Client: Which surface of the target does this antibody cover? The target is an XRE-family transcriptional regulator from Campylobacterales, and the sequence may be just one domain of it. Numbering runs sequentially along each chain shown, the target included.
Target: MNKKINNLSTDELYILIGKNVARLRSEANLSQLELSLEMGNKSPSLVSAAELYANKRKFNIAQLHKIAKILDIDISEFFKEL
Starting antibody, HC and LC: VH: QVQLVQSGAEVKKPGSSVKVSCKASGGRFGNDTISWVRQAPGQGLEWMGWIVPLTGATNYAQKFQGRVIITADESSNTAYMELNSLKSEDTAVYYCAKRYQGRNRGGRIVRLGAFDIWGQGTMVTVSS VL: DIVLTQTPLSLPVSLGDQASISCRSSQSLDDSRALQRFHWYLQKPGQSPKLLIYKVSDRFSGVPDRFSGSGSGTDFTLKISRVEAEDLGVYFCSQVGDGYAVTFGAGTKLELK

This is the structural model for those sequences.
Amino acid sequence: MNKKINNLSTDELYILIGKNVARLRSEANLSQLELSLEMGNKSPSLVSAAELYANKRKFNIAQLHKIAKILDIDISEFFKEL
Amino acid sequence: QVQLVQSGAEVKKPGSSVKVSCKASGGRFGNDTISWVRQAPGQGLEWMGWIVPLTGATNYAQKFQGRVIITADESSNTAYMELNSLKSEDTAVYYCAKRYQGRNRGGRIVRLGAFDIWGQGTMVTVSS
Amino acid sequence: DIVLTQTPLSLPVSLGDQASISCRSSQSLDDSRALQRFHWYLQKPGQSPKLLIYKVSDRFSGVPDRFSGSGSGTDFTLKISRVEAEDLGVYFCSQVGDGYAVTFGAGTKLELK
């Protein structure tokens, strides 16, 4: 639904992206720690916060690109309506 | 299918270091990890750590933290394991291993962590 | 950390026998993610280990159907319905924990009587 995505606020869009990362990560059988480690981080803190948009913590484009490569998916999957 | 070819046997003195290579042929590492597993003579298997060649990310077993350095060179399709401060107890065959990349019905990656491809092993002997 | 305890450590057989190898986990593997990360390997004499069974019960490519795996919770079993000469070697169970930390059992040597 293209109109639904365009109607989201920026905050709502980051929440959607975070939910998609969490869903796609779980489908791949990865914990937040494991995704974080594969991204080159030492802790799950970024992934856990950005998946929830906690305190406006979010994935940037470079991070989403890296996650897409790790999961072998198209980056557009992070924008899929739930 | 990818094959993993390791460097040759080495004899080392205590206190020295060893660096074992693991070259992928017939394909690339891709987005998988490469792990290092060792086996002392007559003993079981012991996981040492992994690297994601795509990102350079590593994780080491606590026992080897501070002594092991795992690296990868994407351009040469080769991973390396360096073990420092060698002791006689480090005498073992060292294997590299690739994870089996499972997929669900939708074709998405599923991380199972099983090792489907192993190198031939590299004997490292540490003796005074 | 999870400890995997294999029994027996040595299993003498005659060709054609049924064989059963047990692997006990120190922690229950109750969720599907943990179960998807329990595997069996065979190391034949002078060779590298090879993946035999993954996800508790799924045979890897090329593994004959005389091999079967089962289990849940703490107790896992590998069975060989009719042992053949190429089945001799050391069998290892493994579990992959959080962060891809791998634990192996100590091994069970399947050998001729």

Consultant: It covers a patch of helices joined by loops. Two target glutamates, Glu34 and Glu38, give the patch negative charge. Around them lie greasy residues such as Leu30, Leu33, Leu37 and Ile70, the lysines Lys66 and Lys69, and loop backbone at Asn29. The LC sits mainly over Asn29 to Glu34, where its Arg33 and Arg37 both pair with Glu34. HC CDR2 lies over Leu37, Glu38 and the lysines, while HC CDR3 reaches from Ala28 across to Asp72 and Glu77. Take every effect on binding as a prediction: the structures and the outcomes are both computed, and neither is measured.

Client: The first step puts two mutations in HC CDR2, V52L and T55A. How do they fare?

Consultant: V52L with T55A is expected to help, so both become part of the running best. Val52 touches the target's Glu38, and so does Leu52. Thr55 gives up more: its hydrogen bond to the backbone of Glu38 and its contact with Lys66 both go, and Ala55 only grazes Glu38. The gains appear nearby, with HC Trp50 now against Glu38, HC Leu54 reaching Ile70 and LC Asp98 meeting Leu33. Perhaps these outweigh what Thr55 loses, but the pair can't be separated.

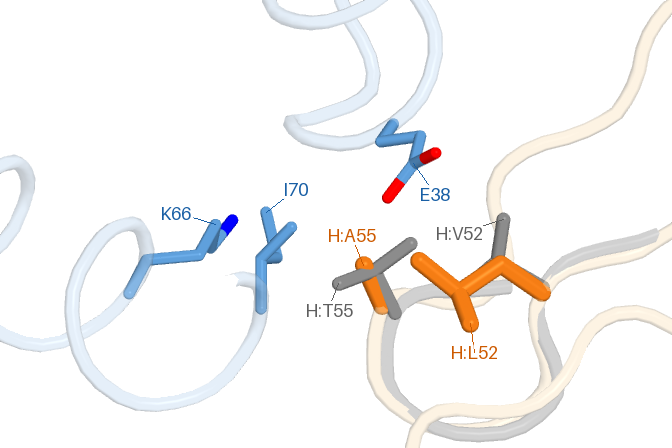
HC T55A and V52L, with the old side chains in gray, the new ones in orange and the target's Glu38, Lys66 and Ile70 in blue. Each close-up shows one of several predicted models, with close polar atoms joined by dashes; the text goes by what most predictions agree on, which may be fewer bonds.

Client: Next come HC R103T in CDR3 and LC G99Q in CDR3. What is predicted?

Consultant: R103T with G99Q brings a large predicted loss, and the running best stays as it is. HC Arg103 forms a salt bridge with the target's Asp72, whereas Thr103 has no steady contact at all. LC Gln99 keeps the backbone hydrogen bond that Gly99 makes to Glu34, and adds contacts with Leu33 and Leu37. The likeliest reason is the lost charge pair, since threonine is neutral, though the bulkier residue at 99 could share the blame.

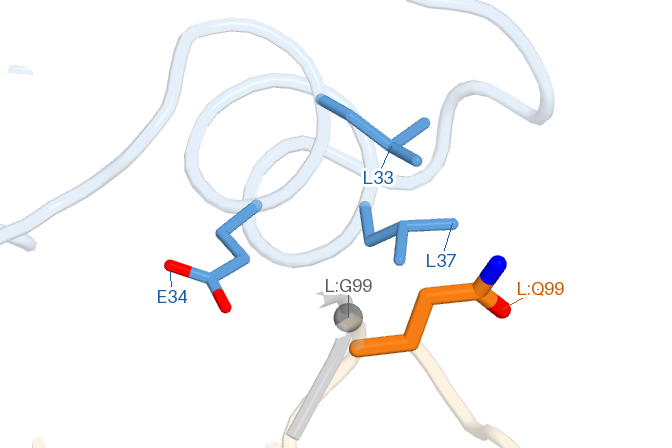
LC G99Q beside the target's Leu33, Glu34 and Leu37.

Client: What about HC L54I in CDR2 together with HC R111V in CDR3?

Consultant: L54I and R111V are expected to make no real difference, so neither is kept. Leu54 touches Lys69 and Ile70; Ile54 holds only Lys69. At 111, the backbone bonds to Ala28 and Asn29 survive, as does the contact with Leu30. What disappears is the arginine side chain's work, a salt bridge with Glu38 and a hydrogen bond to the backbone of Ile70. HC Arg99 also pairs with Glu38, which may soften the loss of charge.

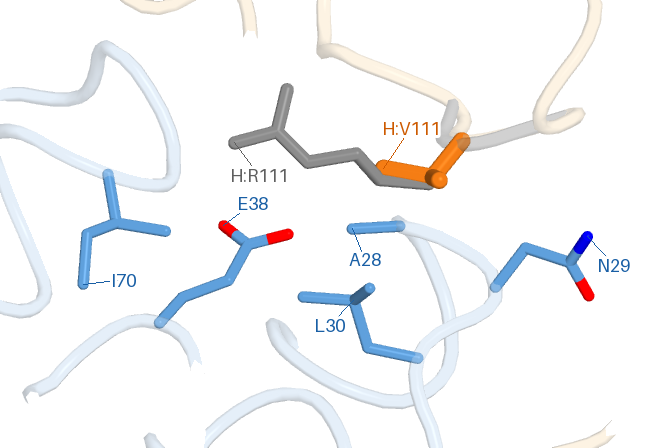
HC R111V among the target's Ala28, Asn29, Leu30, Glu38 and Ile70.

Client: And HC N31D in CDR1, paired with LC D98E in CDR3?

Consultant: Taken together, N31D and D98E are predicted to be neutral, and the running best is unchanged. HC Asn31 hydrogen-bonds to the backbone of Lys69 and Ile70; Asp31 merely brushes Lys69. LC Glu98 repeats what Asp98 does: it bonds to Ser31, touches Leu33 and places a negative charge near Glu34, which is also negative. An acid at 31 might recover something through attraction to Lys69, but the contacts don't settle why the balance comes out even.

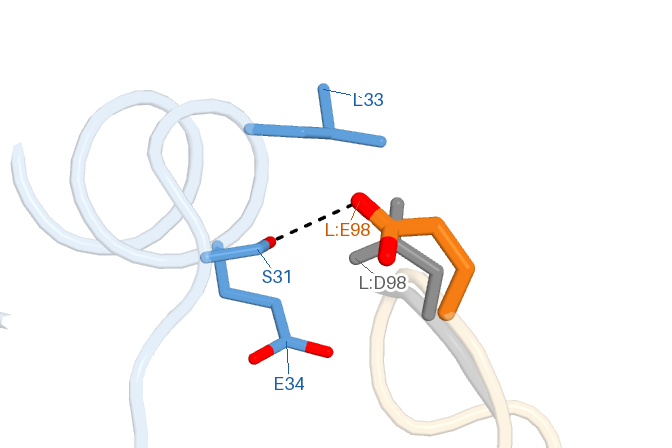
LC D98E near the target's Ser31, Leu33 and Glu34.

Client: Then HC L112I in CDR3 and LC Y100T in CDR3?

Consultant: No predicted change follows from L112I with Y100T, and they are left out. HC Leu112 has only slight contact with Asn29, and Ile112 has none that lasts. The LC side looks costlier. Tyr100 lies against Glu34 and Glu38 and hydrogen-bonds to Glu38, while the smaller Thr100 touches Glu34 alone. The contacts don't explain why that loss goes unpunished.

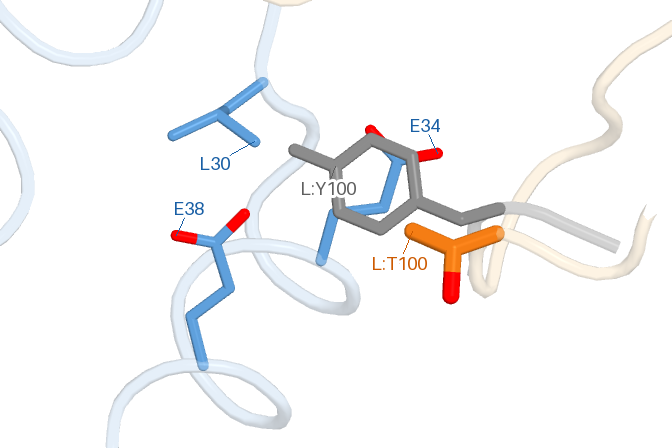
LC Y100T facing the target's Leu30, Glu34 and Glu38.

Client: How about HC L54V in CDR2 with HC I109T in CDR3?

Consultant: L54V plus I109T is expected to hurt, so the running best keeps Leu54 and Ile109. Val54 still touches Lys69 but no longer reaches Ile70. Ile109 rests on Leu71 and Asp72, and Thr109 has only glancing contacts there. HC Arg108 picks up Leu24 and a salt bridge with Glu27, evidently without making up the difference. Both new side chains are smaller, and threonine is more polar too, so lost greasy contact is a fair inference for the pair.

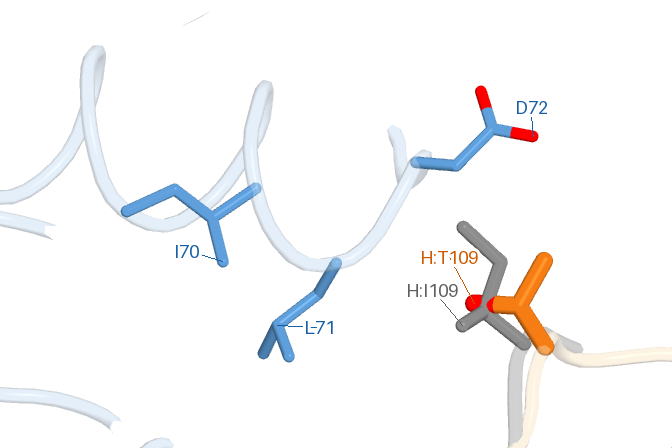
HC I109T by the target's Ile70, Leu71 and Asp72.

Client: Position 111 comes up again with HC R111K, alongside LC G99A. What happens?

Consultant: R111K and G99A leave predicted binding about where it was, and neither is carried forward. Lys111 keeps the positive charge and the salt bridge with Glu38, along with the backbone bonds to Ala28 and Asn29, but not the bond to the backbone of Ile70. HC Asn31 also loses its bonds to Lys69 and Ile70. On the LC, Ala99 holds the same backbone bond to Glu34 as glycine does, and Tyr100 adds another. Keeping the charge at 111 may help explain the even result.

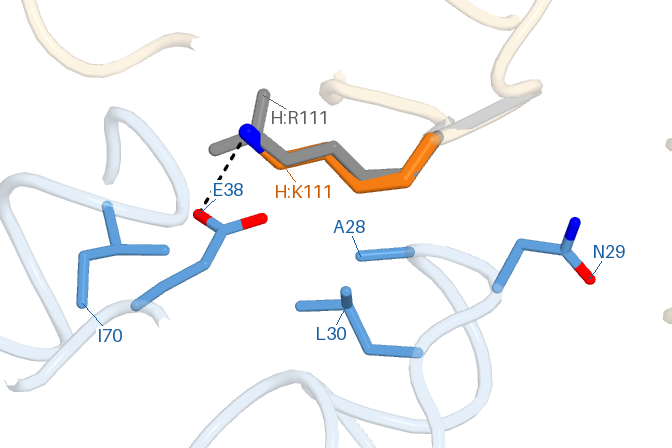
HC R111K near the target's Ala28, Asn29, Leu30, Glu38 and Ile70.

Client: The next step combines HC A57G in CDR2 with LC Y100F in CDR3.

Consultant: A57G with Y100F is a predicted gain, and both mutations join the running best. HC Ala57 sits against Glu38, while Gly57 makes only light contact around Leu37, Glu38 and Gly40. Nearby, HC Leu52 reaches Ile70, Ala55 meets Lys66 and Asn59 meets Leu37. Phe100 has no hydroxyl, so the bond to Glu38 goes; the ring now lies on Leu30 and Glu34, and the residue's backbone bonds to Glu34. A greasier ring may suit Leu30, yet the gain can't be assigned to either mutation.

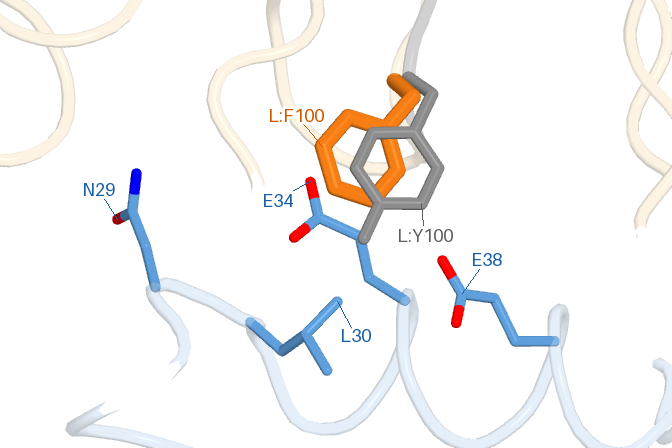
LC Y100F among the target's Asn29, Leu30, Glu34 and Glu38.

Client: With those in place, what do LC Q36L in CDR1 and LC D98E do?

Consultant: Q36L together with D98E is predicted to change nothing of note, so the running best stands. Residue 36 has a marginal contact with Asn29 as either glutamine or leucine, which leaves it little to influence. Glu98 keeps the bond to Ser31 and the unfavorable closeness to Glu34, and gains contact with Leu33. Phe100 loses its backbone bond to Glu34.

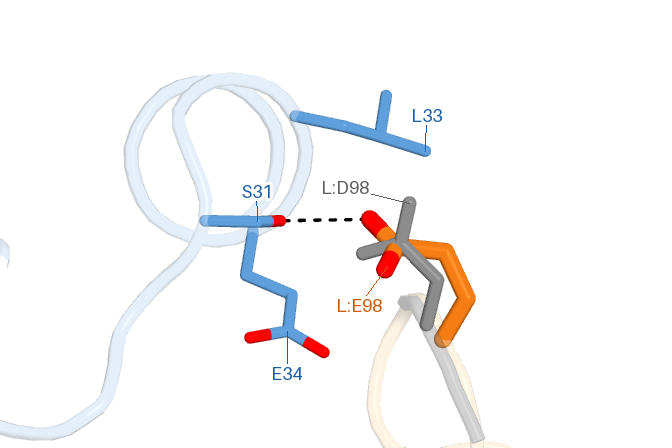
LC D98E, seen against the target's Ser31, Leu33 and Glu34.

Client: Now HC V110L in CDR3 and LC D98S?

Consultant: V110L and D98S also come out level in the predictions, and are not adopted. The longer Leu110 settles on Ala28 and Asn29, which Val110 only skims. Ser98 loses the hydrogen bond to Ser31 but also removes a negative charge from beside Glu34, so the two effects may cancel. LC Arg33 shifts as well, giving up its salt bridge with Glu34 and moving near the target's Arg25, a like charge.

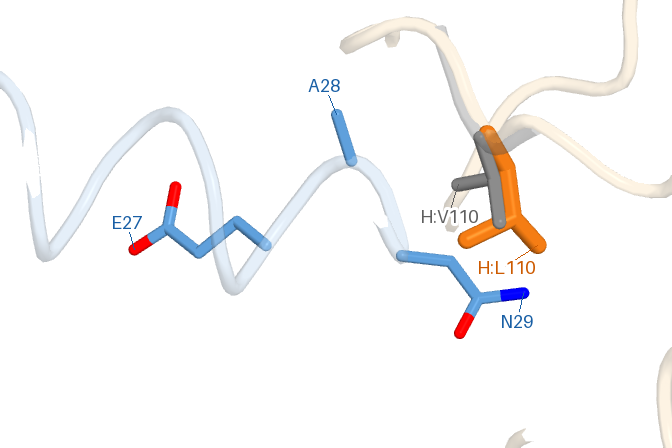
HC V110L next to the target's Glu27, Ala28 and Asn29.

Client: The following step changes HC A55T in CDR2 and HC R111W in CDR3.

Consultant: A55T and R111W are expected to help, and the running best takes both. Thr55 restores the starting residue, and with it the hydrogen bond to the backbone of Glu38, while touching Glu38 and Lys66. Trp111 gives up arginine's salt bridge with Glu38 but keeps the backbone bonds to Ala28 and Asn29, the contact with Leu30 and the bond to the backbone of Ile70. A large aromatic ring plausibly suits greasy Leu30, though how much each mutation contributes is unknown.

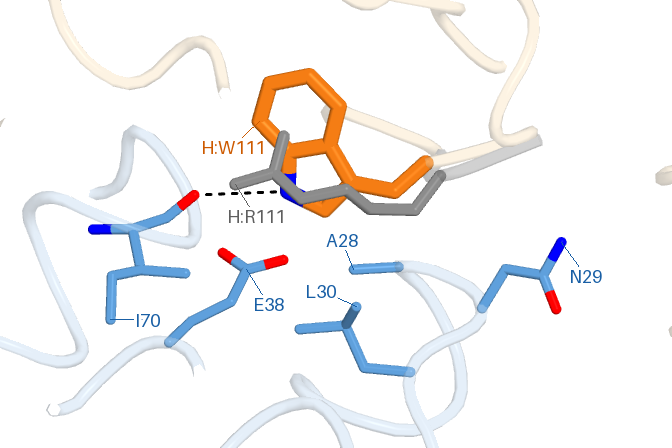
HC R111W over the target's Ala28, Asn29, Leu30, Glu38 and Ile70.

Client: What about LC R37Y in CDR1 with LC G99K in CDR3?

Consultant: R37Y with G99K gives a predicted loss, so Arg37 and Gly99 remain. Tyr37 still bonds to the backbone of Asn29, but it is neutral and can't replace arginine's salt bridge with Glu34. Lys99 retains the backbone bond to Glu34 and spreads onto Leu33 and Leu37. Elsewhere, HC Trp111 loses its bond to Ile70 and LC Asp98 its bond to Ser31. Losing positive charge beside Glu34 is a reasonable suspect, but the larger residue at 99 is not cleared.

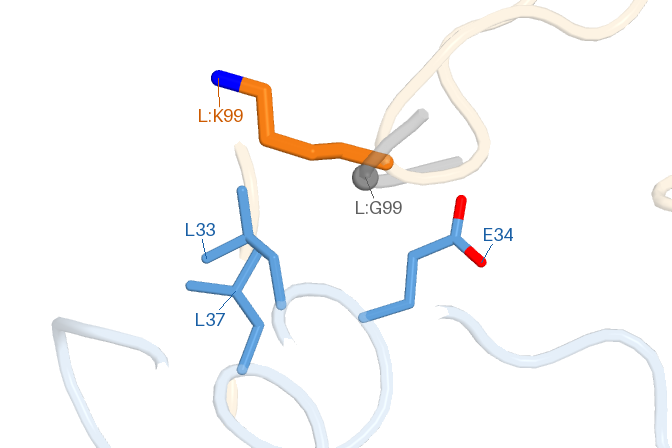
LC G99K alongside the target's Leu33, Glu34 and Leu37.

Client: Then HC N31M in CDR1 and HC W50F in CDR2?

Consultant: N31M and W50F are together expected to hurt, and the running best is kept. Met31 lies on Lys69 but cannot make asparagine's hydrogen bonds to the backbone of Lys69 and Ile70. Phe50, a smaller ring, has only faint contact with Leu37 and Glu38, both of which Trp50 covers well. Lost polar bonding and lost ring size are both plausible causes.

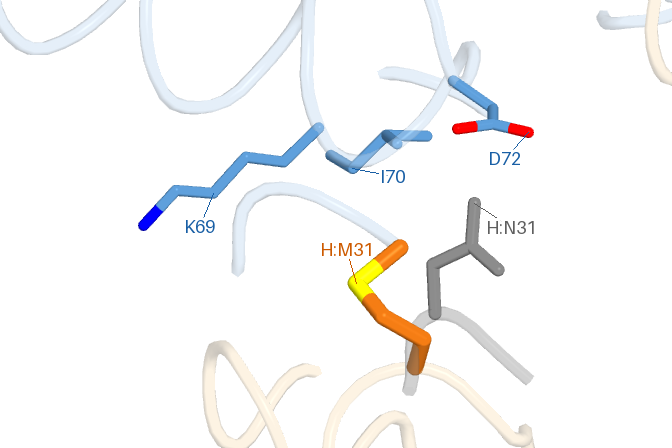
HC N31M by the target's Lys69, Ile70 and Asp72.

Client: And HC G57I in CDR2 with LC R33L in CDR1?

Consultant: G57I with R33L is a large predicted loss, so neither goes forward. Ile57 presses against Gly40 and Lys42, where Gly57 makes light contact. Leu33 still touches Asn29 but loses arginine's hydrogen bond there and its salt bridge with Glu34. HC Asn31 drops its bonds to Lys69 and Ile70 too, despite new contacts from Thr55 and Trp111. An uncharged leucine can't answer Glu34, which may be part of the cause; the bulk at 57 may be another.

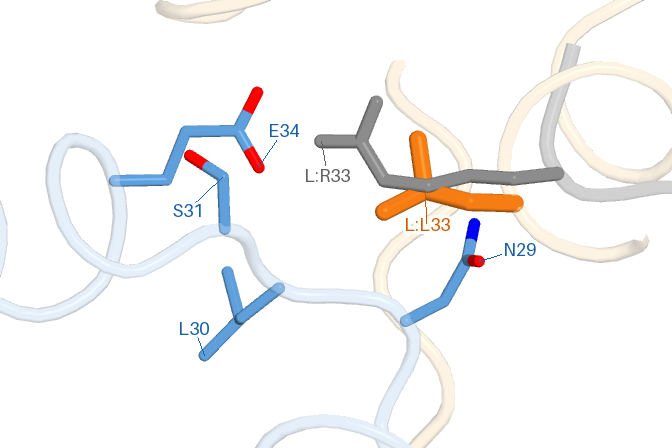
LC R33L around the target's Asn29, Leu30, Ser31 and Glu34.

Client: Position 33 returns with LC R33Q, together with LC G99I.

Consultant: R33Q and G99I bring another predicted loss, and the running best holds. Gln33 is polar but neutral: it touches Asn29 without arginine's hydrogen bond or the salt bridge to Glu34. Ile99 keeps its backbone bond to Glu34 and covers Leu33, Glu34 and Leu37, yet that extra contact doesn't rescue the pair. The missing charge is again a likely contributor, not a proven one.

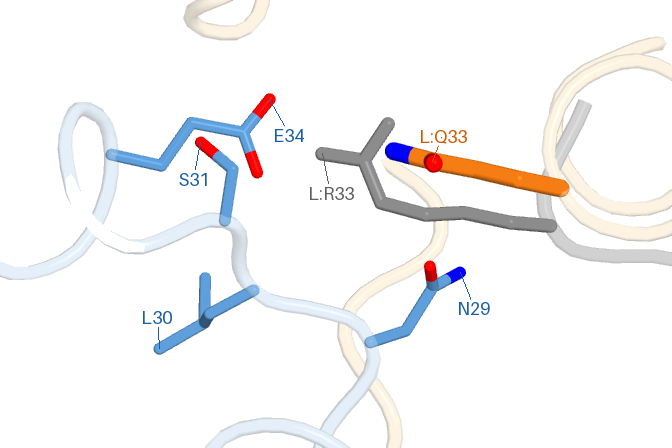
LC R33Q close to the target's Asn29, Leu30, Ser31 and Glu34.

Client: What do LC G97A and LC D98Q do, both in CDR3?

Consultant: G97A and D98Q are predicted to make no meaningful difference, and the running best is unchanged. Residue 97 has slight contact with Glu34 either way. Gln98 swaps the bond to Ser31 for contact with Leu33, and takes a negative charge away from Glu34, which may offset the lost bond. Arg33 loses its salt bridge with Glu34 here as well.

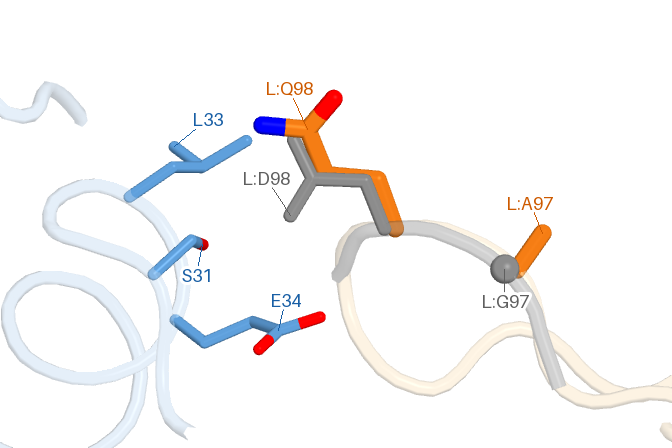
LC D98Q and G97A near the target's Ser31, Leu33 and Glu34.

Client: So which design is best overall, and what does this target want from a binder?

Consultant: The best is the running best from the step with A55T and R111W. It differs from the start by HC V52L, A57G and R111W and LC Y100F, with HC Thr55 back as it began. Its predicted gain over the start is large, and its modelled interface is a confident one.
Best design, HC and LC: VH: QVQLVQSGAEVKKPGSSVKVSCKASGGRFGNDTISWVRQAPGQGLEWMGWILPLTGGTNYAQKFQGRVIITADESSNTAYMELNSLKSEDTAVYYCAKRYQGRNRGGRIVWLGAFDIWGQGTMVTVSS VL: DIVLTQTPLSLPVSLGDQASISCRSSQSLDDSRALQRFHWYLQKPGQSPKLLIYKVSDRFSGVPDRFSGSGSGTDFTLKISRVEAEDLGVYFCSQVGDGFAVTFGAGTKLELK

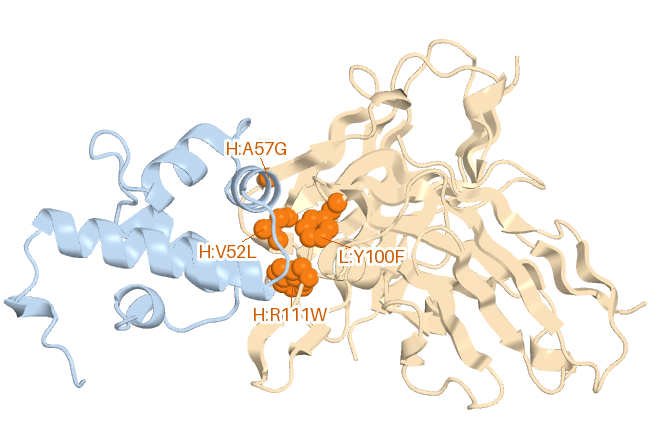
The whole final complex, with the target in pale blue, the antibody in pale orange and the side chains that differ from the start as orange spheres.

Consultant: The predictions favor positive charge facing the target's acids. LC Arg33 and Arg37 answer Glu34, and HC Arg103 answers Asp72; every neutral replacement sits in a losing pair, always with a second mutation. Arg33's salt bridge also vanishes in two neutral steps, so it may not be indispensable. HC Arg99 and Arg108 pair with Glu38 and Glu77, but no step tests them.

In HC CDR2, the predictions favor a broad ring at 50, leucine at 52 and 54 (isoleucine is tolerated at 54), threonine at 55 and a very small residue at 57. HC 109 seems to want a greasy side chain. HC 111 accepts valine or lysine, but tryptophan belongs to a winning pair. Asparagine at HC 31 bonds well to loop backbone, although aspartate is neutral there.

On the LC, phenylalanine at 100 looks favorable, and 98 tolerates several polar residues. Position 99 is best kept small: alanine is neutral, while glutamine, lysine and isoleucine all appear in losing pairs despite touching more of the target. What to avoid, then, is trading away charge opposite Glu34 or Asp72, shrinking the greasy contacts, or adding bulk at HC 57 or LC 99 merely to gain contact.